An arginine closes the chain of our target, a curlin associated repeat-containing protein from Sphingomonas. It sits at the edge of the site we are considering, beside strands in which hydrophobic residues largely alternate with small or polar ones. Every structure and every effect on binding here comes from computation, and none has been measured.

Here is the target: MTGPASLLLLIVGQVAAPAPSSAQQSVQIDQVGDAAVTATHRGGSRGAVRIDQDGDRNMADVAQMIAPPAYRPDDTAEASVAIYQRGSGNAASVRQFGMQGLMNEAILSQDGSGNIMRLEQSGAGNRAELEQTGDGNAMDARQIGDGNVLRWAQTGSGLPDLGITQTGGQTMAISQTGPGR

And here is the starting minibinder: MEIRIEDEKGELARILLEDSDLSVYIYEDGDYIIIEIKNSKGEVIVKISMKGKLDKVKIEIKKD

Folding the sequences together gives this model.
């Protein structure tokens, strides 16, 4: 059944202005089906991106941008993103604006159809774990400052859209569960 | 602290925060319900927005 389609275009974007130090982005992509990926990294610090897509028309867009350079001769990652998408038409967007010394971390999981995730992390030590199961759901989250922790799970279809902004280093958990119990 | 949002069909969202010394302010802004959570200094540390009207939902707040 599944032939070597090889006609699919995998796009991995890097904006190259090489820093005088050894800045590095690690990108790992596992993809089955017709999907699109964009990952960009700017700045002088380390970033890690892992994207696993299974299905059609899934899109993952990751940008890791660091505040003006603080050169660091170490192996500590300052930003990481893991995106897992299963099904069709799911979209995930992560923007990380890092600060020195503390890693921002994002783990995003979509299982179903037509789900949308939007996450921005600006600062240091922020962690987000976002999960959608079902169809037509949306998440919009911003973590600004340091030490914000968010776990957010949606299970259902067409759940109410929430917009979340954290600024005070709080740990939050959000659950939304809809029809089809 | 826990915030629960419900309508006639049941629970729409459950929001948990670990701190207990927080103030909650709820209002409408255009087509949106806004929930602002402030620390003891009066700073907004969490803002939640949801499309809808306050007379169509029940919002419950539980503190320790």
């Amino acid at each position: 059944m599944t032939g070597p389609a090889s006609l699919l275009l995998l796009i991995v974007g890097q904006v190259a202005a090489p820093a005088p130090s050894s800045a590095q982005q690690s990108v790992q992509i596992d993809q089955v089906g017709d999907a699109a990926v964009t990952a960009t990294h700017r700045g002088g610090s380390r970033g890690a991106v892992r994207i696993d897509q299974d299905g059609d028309r899934n899109m993952a867009d990751v940008a890791q941008m660091i505040a003006p350079p603080a050169y660091r001769p170490d192996d500590t990652a300052e930003a990481s993103v893991a995106i897992y998408q299963r099904g069709s038409g799911n979209a995930a967007s992560v923007r990380q604006f890092g600060m020195q010394g503390l890693m921002n971390e994002a783990i995003l999981s979509q299982d179903g159809s037509g789900n949308i995730m939007r996450l921005e992390q600006s600062g240091a030590g922020n962690r987000a774990e976002l999960e959608q199961t079902g169809d037509g759901n949306a998440m919009d989250a911003r973590q600004i400052g340091d030490g914000n922790v968010l776990r957010w799970a949606q299970t259902g279809s067409g759940l109410p859209d929430l917009g979340i902004t954290q600024t005070g280093g709080q740990t939050m958990a959000i659950s939304q569960t809809g029809p089809g119990r | 602290m826990e915030i629960r949002i419900e309508d006639e069909k049941g629970e729409l969202a459950r929001i948990l925060l670990e701190d207990s010394d927080l103030s909650v302010y709820i209002y409408e802004d255009g087509d949106y319900i806004i929930i602002e959570i402030k620390n003891s200094k009066g700073e907004v540390i969490v803002k939640i927005s949801m499309k809808g009207k306050l007379d169509k939902v029940k919002i419950e707040i539980k503190k320790d």

The binder has 64 residues, so any higher residue number belongs to the target. We compare each variant with the working design, the best one so far. To begin with, that is the starting sequence, which cannot be placed on the target with any confidence.

## Position 15

We begin with threonine in place of Ile15, in the binder's second strand. The isoleucine has no contacts we can trust. The predicted interaction with the target suffers. This variant has no reliable placement either, so the structure offers no explanation, and we keep isoleucine.

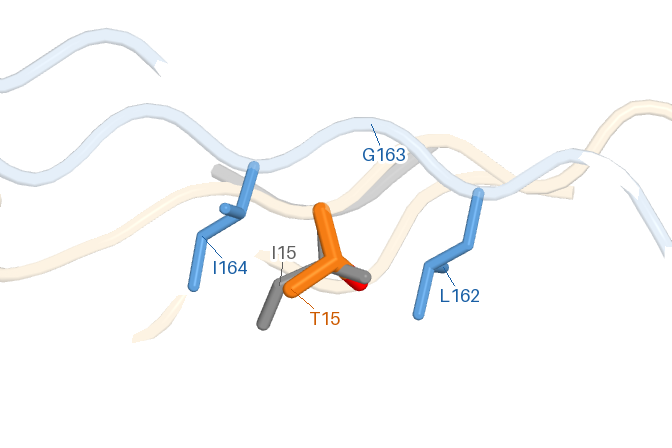
Threonine in place of Ile15 near target Leu162, Gly163 and Ile164, with the designs overlaid, the old side chain gray, the new one orange and the target's residues blue. In every panel, a dashed line is a polar contact in that particular model; the text counts only contacts that most of the models share.

## Position 18

Next comes serine in place of Glu18, a binder loop residue with no known partner. With serine installed, we expect an inferior binder. The change removes a negative charge, but without a settled pose we cannot tie that to the result. Glutamate stays.

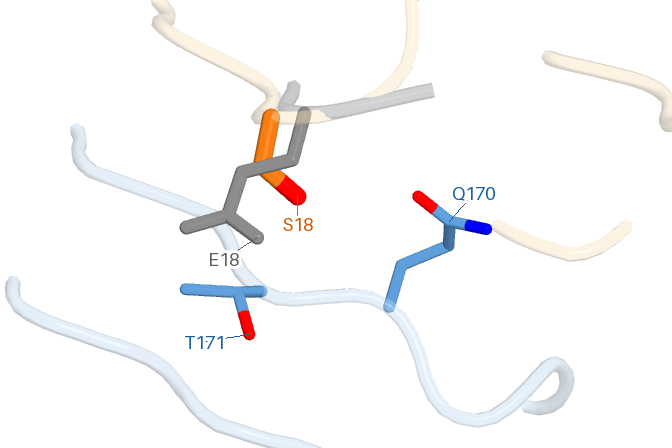
Serine in place of Glu18, shown with target Gln170 and Thr171.

## Position 19

One step along that loop, we try tyrosine in place of Asp19, whose contacts are equally uncertain. Predicted affinity goes down. The binder still finds no dependable position, so the cause remains open, and we retain aspartate.

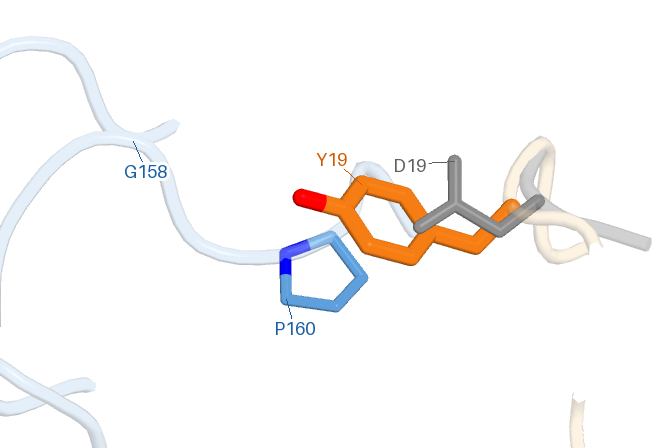
Tyrosine in place of Asp19 near target Gly158 and Pro160, with the designs overlaid.

## Positions 17 and 50

Now take aspartate in place of Leu17, in the second strand, with proline in place of Met50, in the fifth. Neither original residue has an established contact. Under this pair of changes, the modelled interface becomes weaker, and the pose stays uncertain. Both newcomers are generally poor strand formers, which may matter, but we cannot separate their effects. We drop both.

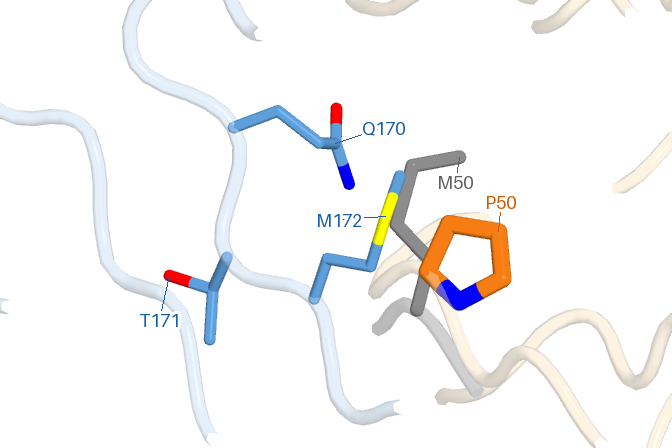
Proline in place of Met50 near target Gln170, Thr171 and Met172, with the designs overlaid.

## Positions 45 and 49

Within the fifth strand, we put serine in place of Ile45 and arginine in place of Ser49, again with no trustworthy contacts beforehand. Together they render the binder far more potent in the prediction, and a confident pose appears.

Ser45 makes backbone hydrogen bonds with target Thr167 and Gly168 and rests against Gln170. Arg49 pairs its backbone with target Gly163 and forms a salt bridge to Asp140. The binder's strand now runs along a target strand, as neighbors do in a sheet. A polar residue by the loop and a favorable charge pair could both help fix that alignment, though neither change is tested alone. This becomes the working design.

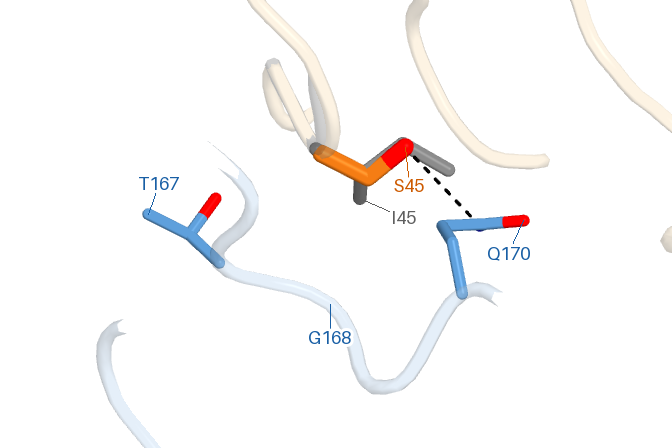
Serine in place of Ile45, shown with target Thr167, Gly168 and Gln170.

## Position 15 in the new setting

We return to threonine in place of Ile15. In the working design, this isoleucine packs against target Ile174. The predicted interaction suffers badly, and the confident pose is gone. Threonine has a similar branched shape but is smaller and carries a hydroxyl, so the likely loss is hydrophobic packing, against the target or within the binder's own fold. Isoleucine stays.

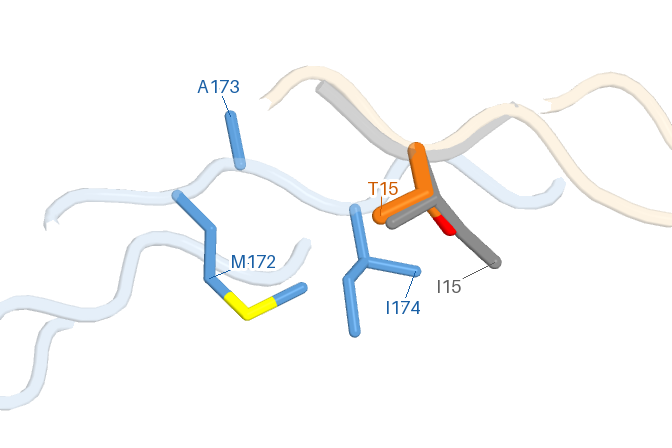
Threonine in place of Ile15, shown with target Met172, Ala173 and Ile174.

## Position 51

At the end of the fifth strand, consider asparagine in place of Lys51, which only grazes target Asp161. With asparagine installed, the binder is predicted to be inferior. The new residue grazes Asp161 too, so the contacts do not explain the difference. Losing a positive charge near an aspartate is one possibility. We keep lysine.

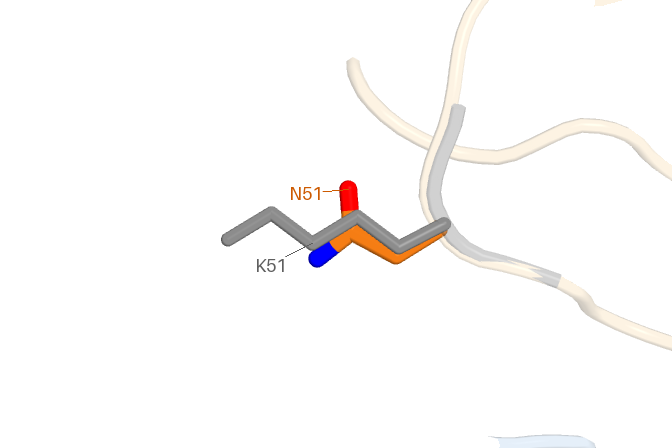
Asparagine in place of Lys51, with no target residue close enough to be drawn.

## Position 49

Here we have proline in place of Arg49, the residue that bridges to target Asp140 and bonds through its backbone to Gly163. Computed affinity falls sharply, and the binder can no longer be placed reliably. Proline has neither a charge nor a backbone amide hydrogen, and it distorts strands, so it probably disrupts the pairing as well as removing the salt bridge. Arginine remains.

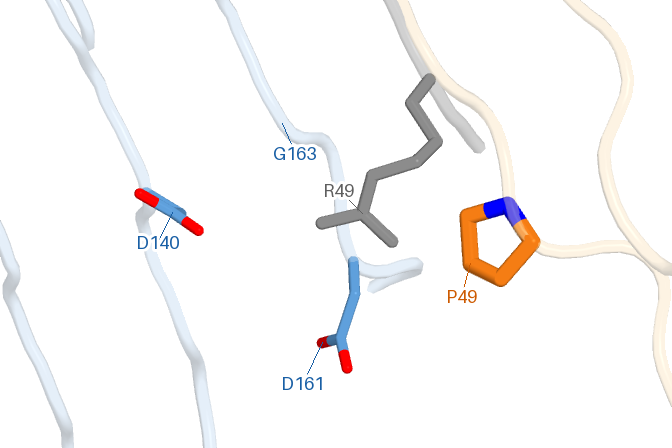
Proline in place of Arg49 near target Asp140, Asp161 and Gly163, with the designs overlaid.

## Position 52

In the loop after that strand, we try tyrosine in place of Gly52, which has no consistent contact with the target. Under this change, the interface is predicted to become stronger. Yet the tyrosine shows no consistent contact at this stage either, so we have no direct explanation. Replacing a flexible glycine may steady the loop. Tyr52 joins the working design.

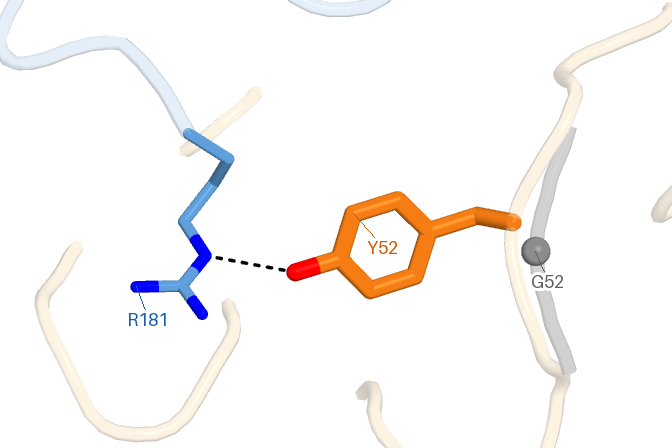
Tyrosine in place of Gly52, shown with target Arg181.

## Positions 13, 45 and 49

This variant combines tyrosine in place of Ala13, isoleucine in place of Ser45 and serine in place of Arg49. The alanine, in the second strand, lightly brushes target Leu162, Ser175 and Gln176. Ser45 holds Thr167, Gly168 and Gln170, while Arg49 engages Asp140 and Gly163.

The combination renders the binder far less potent in the prediction, with no dependable pose. Positions 45 and 49 are back to their starting residues, which may be reason enough, but a bulky tyrosine could also crowd position 13. We cannot apportion the loss, and we adopt none of these changes.

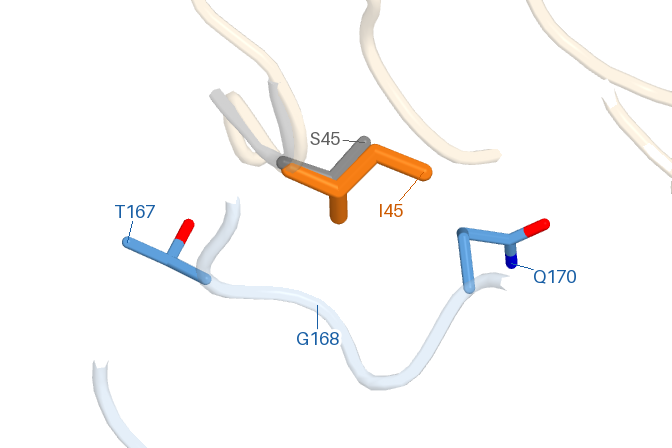
Isoleucine in place of Ser45, shown with target Thr167, Gly168 and Gln170.

## Position 17

Now consider threonine in place of Leu17, which lies against target Met172. The predicted interaction is essentially unaffected. Threonine still packs on Met172 and adds a hydrogen bond to the backbone of Thr171. Elsewhere, binder Ser45 bonds to Gln170, Val46 trades Gln170 for Ile164, and Ile48 meets Leu162. These additions may simply offset the smaller hydrophobic side chain. The working design keeps leucine.

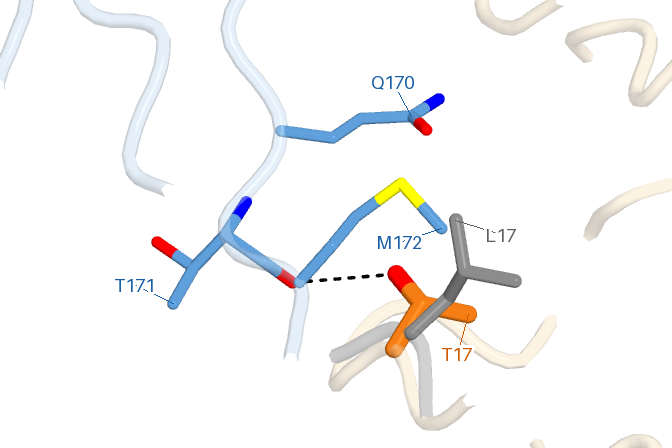
Threonine in place of Leu17, shown with target Gln170, Thr171 and Met172.

## Position 16

Next door, we put glutamate in place of Leu16, whose backbone pairs with target Ala173. With glutamate installed, we expect a roughly equivalent binder. The same hydrogen bonding persists, which suggests that the main chain does the work here and the side chain has some freedom. We stay with leucine.

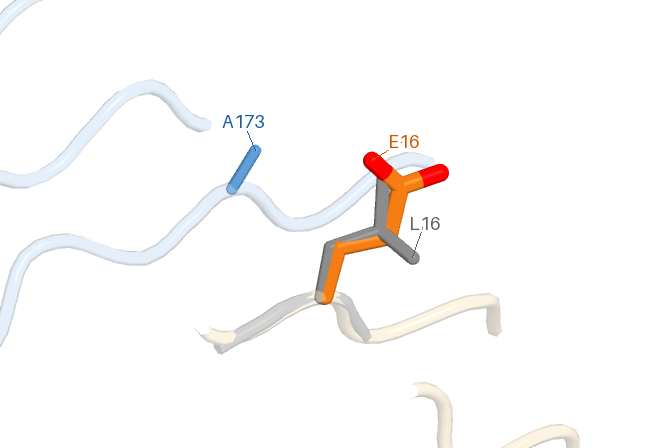
Glutamate in place of Leu16, shown with target Ala173.

## Position 19 in the new setting

Back in the loop, we try serine in place of Asp19, which makes only glancing contact with target Gln170. Predicted affinity stays about level. Serine's contact is just as faint, so the interface apparently gets little from either of these small polar residues. Aspartate remains.

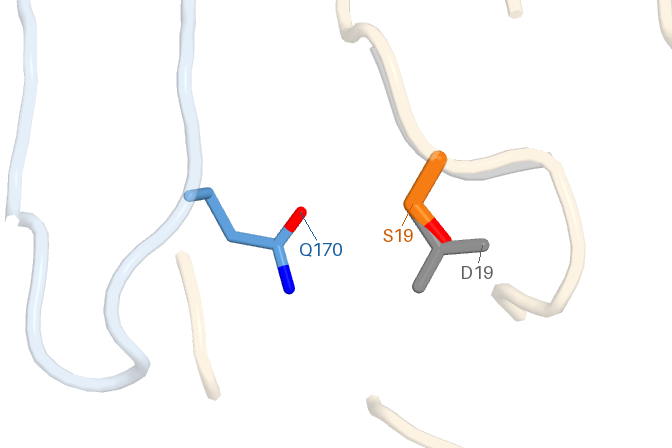
Serine in place of Asp19, shown with target Gln170.

## Positions 17, 45 and 47

Here we combine threonine in place of Leu17, glutamine in place of Ser45 and tyrosine in place of Lys47. The leucine packs on target Met172, the serine bonds to the backbone of Thr167 and Gly168 and touches Gln170, and the lysine pairs its backbone with Thr165. Under these changes, the modelled interface becomes stronger.

Thr17 and Tyr47 preserve their predecessors' contacts. Gln45 does too, and it also packs against Gly168 and hydrogen bonds to Gln170. Elsewhere, binder Leu16 settles on Ala173, Leu22 on Gln170 and Val46 on Ile164. Since threonine alone made little difference, the gain plausibly involves glutamine's longer polar reach, tyrosine's liking for strands, or the combination. All three go into the working design.

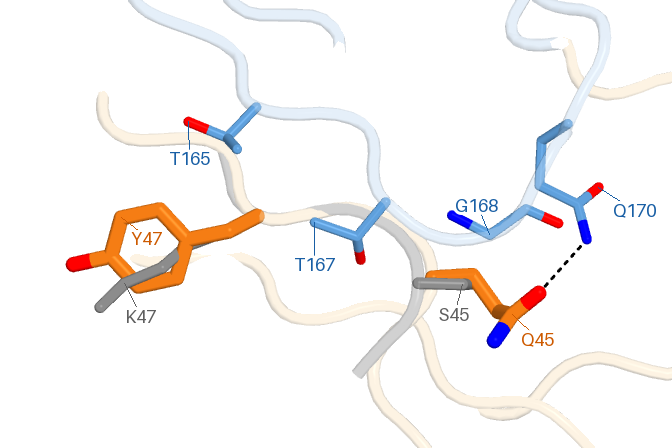
Glutamine in place of Ser45 and tyrosine in place of Lys47, shown with target Thr165, Thr167, Gly168 and Gln170.

## Position 50

We turn to leucine in place of Met50, which rests on target Pro160. Leucine renders the binder more potent in the prediction. It keeps that contact and also reaches target Leu162. A branched, less flexible hydrocarbon side chain probably fits this nonpolar patch more snugly. We carry Leu50 forward.

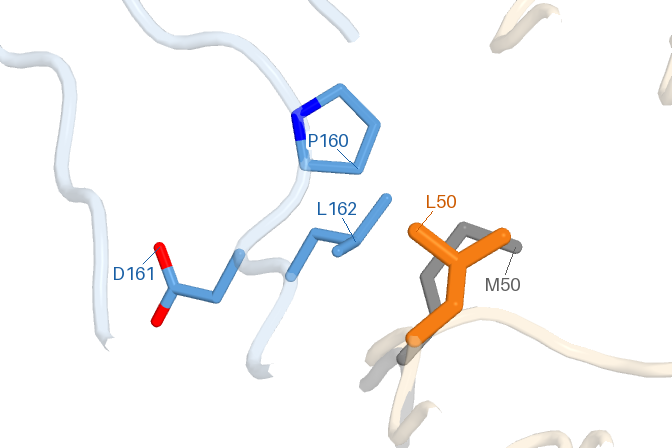
Leucine in place of Met50, shown with target Pro160, Asp161 and Leu162.

## Position 13

Take isoleucine in place of Ala13, which just skims target Leu162, Ser175 and Gln176. The predicted interaction suffers. Isoleucine does pack against Leu162 and Gln176, but binder Asp7 and Lys9 lose their contacts with target Arg181, including the aspartate's salt bridge. Extra bulk may push that loop away from the target's final residue, so a local gain carries a cost elsewhere. Alanine stays.

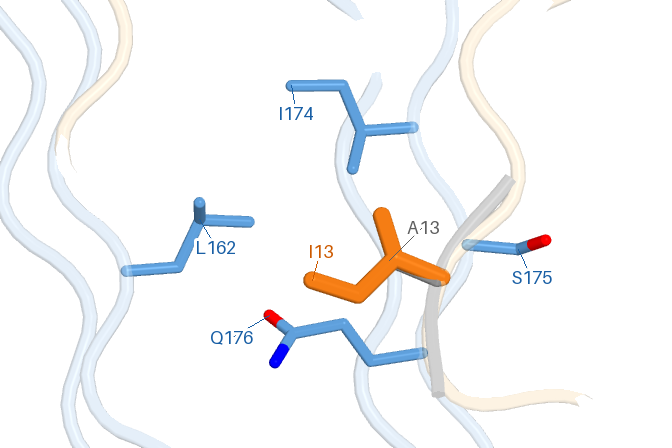
Isoleucine in place of Ala13, shown with target Leu162, Ile174, Ser175 and Gln176.

## Position 50 again

Now we put asparagine in place of Leu50, which packs against target Pro160 and Leu162. With asparagine installed, we expect a markedly inferior binder. The new side chain finds no lasting contact, and the pose shifts. Binder Thr17, Asp19 and Glu43 pick up contacts with target Thr171, Gln170 and Thr167, respectively, while Asp7 and Gly10 let go of Arg181. A short polar amide is probably a poor partner for the nonpolar patch, leaving this end unanchored. We keep leucine.

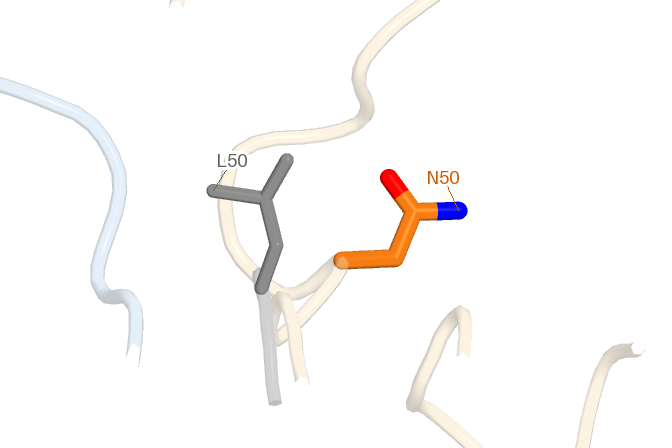
Asparagine in place of Leu50, with the designs overlaid and no target residue close enough to be drawn.

## What this target wants

The best design overall carries Thr17, Gln45, Tyr47, Arg49, Leu50 and Tyr52. It has a confident modelled interface and is predicted to bind far better than the start.

Here is its sequence: MEIRIEDEKGELARILTEDSDLSVYIYEDGDYIIIEIKNSKGEVQVYIRLKYKLDKVKIEIKKD

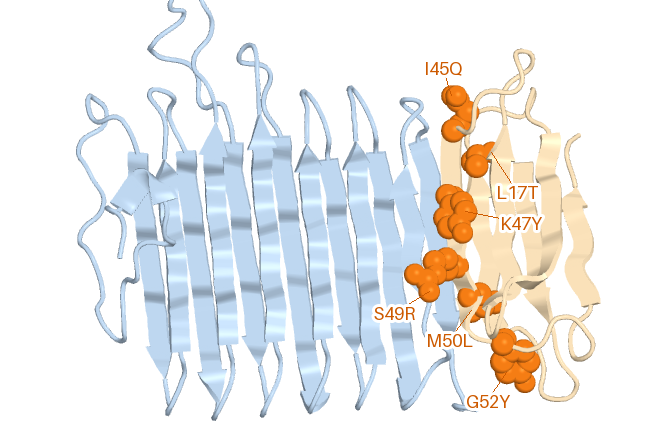
The final complex, with the target pale blue, the binder pale orange and the side chains that differ from the start as orange spheres.

The predictions favor a binder that pairs strands with the target. Binder residues 45, 47, 49 and 51 make backbone hydrogen bonds along the target from Gly168 to Asp161, while 14, 16 and 18 pair with Ser175, Ala173 and Thr171. Between them lies hydrophobic packing: binder Ile15 on Ile174, Val46 on Ile164 and Met172, Ile48 on Leu162 and Ile164, and Leu50 on Pro160 and Leu162.

Near the target's Gln170, the predictions favor polar glutamine at binder position 45, tested alongside tyrosine at 47. They also favor arginine at 49 and lysine at 51, although the salt bridge to Asp140 is absent from the final model. Tyr52 ends up against target Pro160 and Arg181, and that terminal arginine is also held by binder Asp7, Lys9, Gly10 and Leu12.

There is some latitude for glutamate at 16, threonine at 17 or serine at 19. What the predictions tell us to avoid is a polar residue at 15 or 50, bulk at 13, and proline within the pairing strand.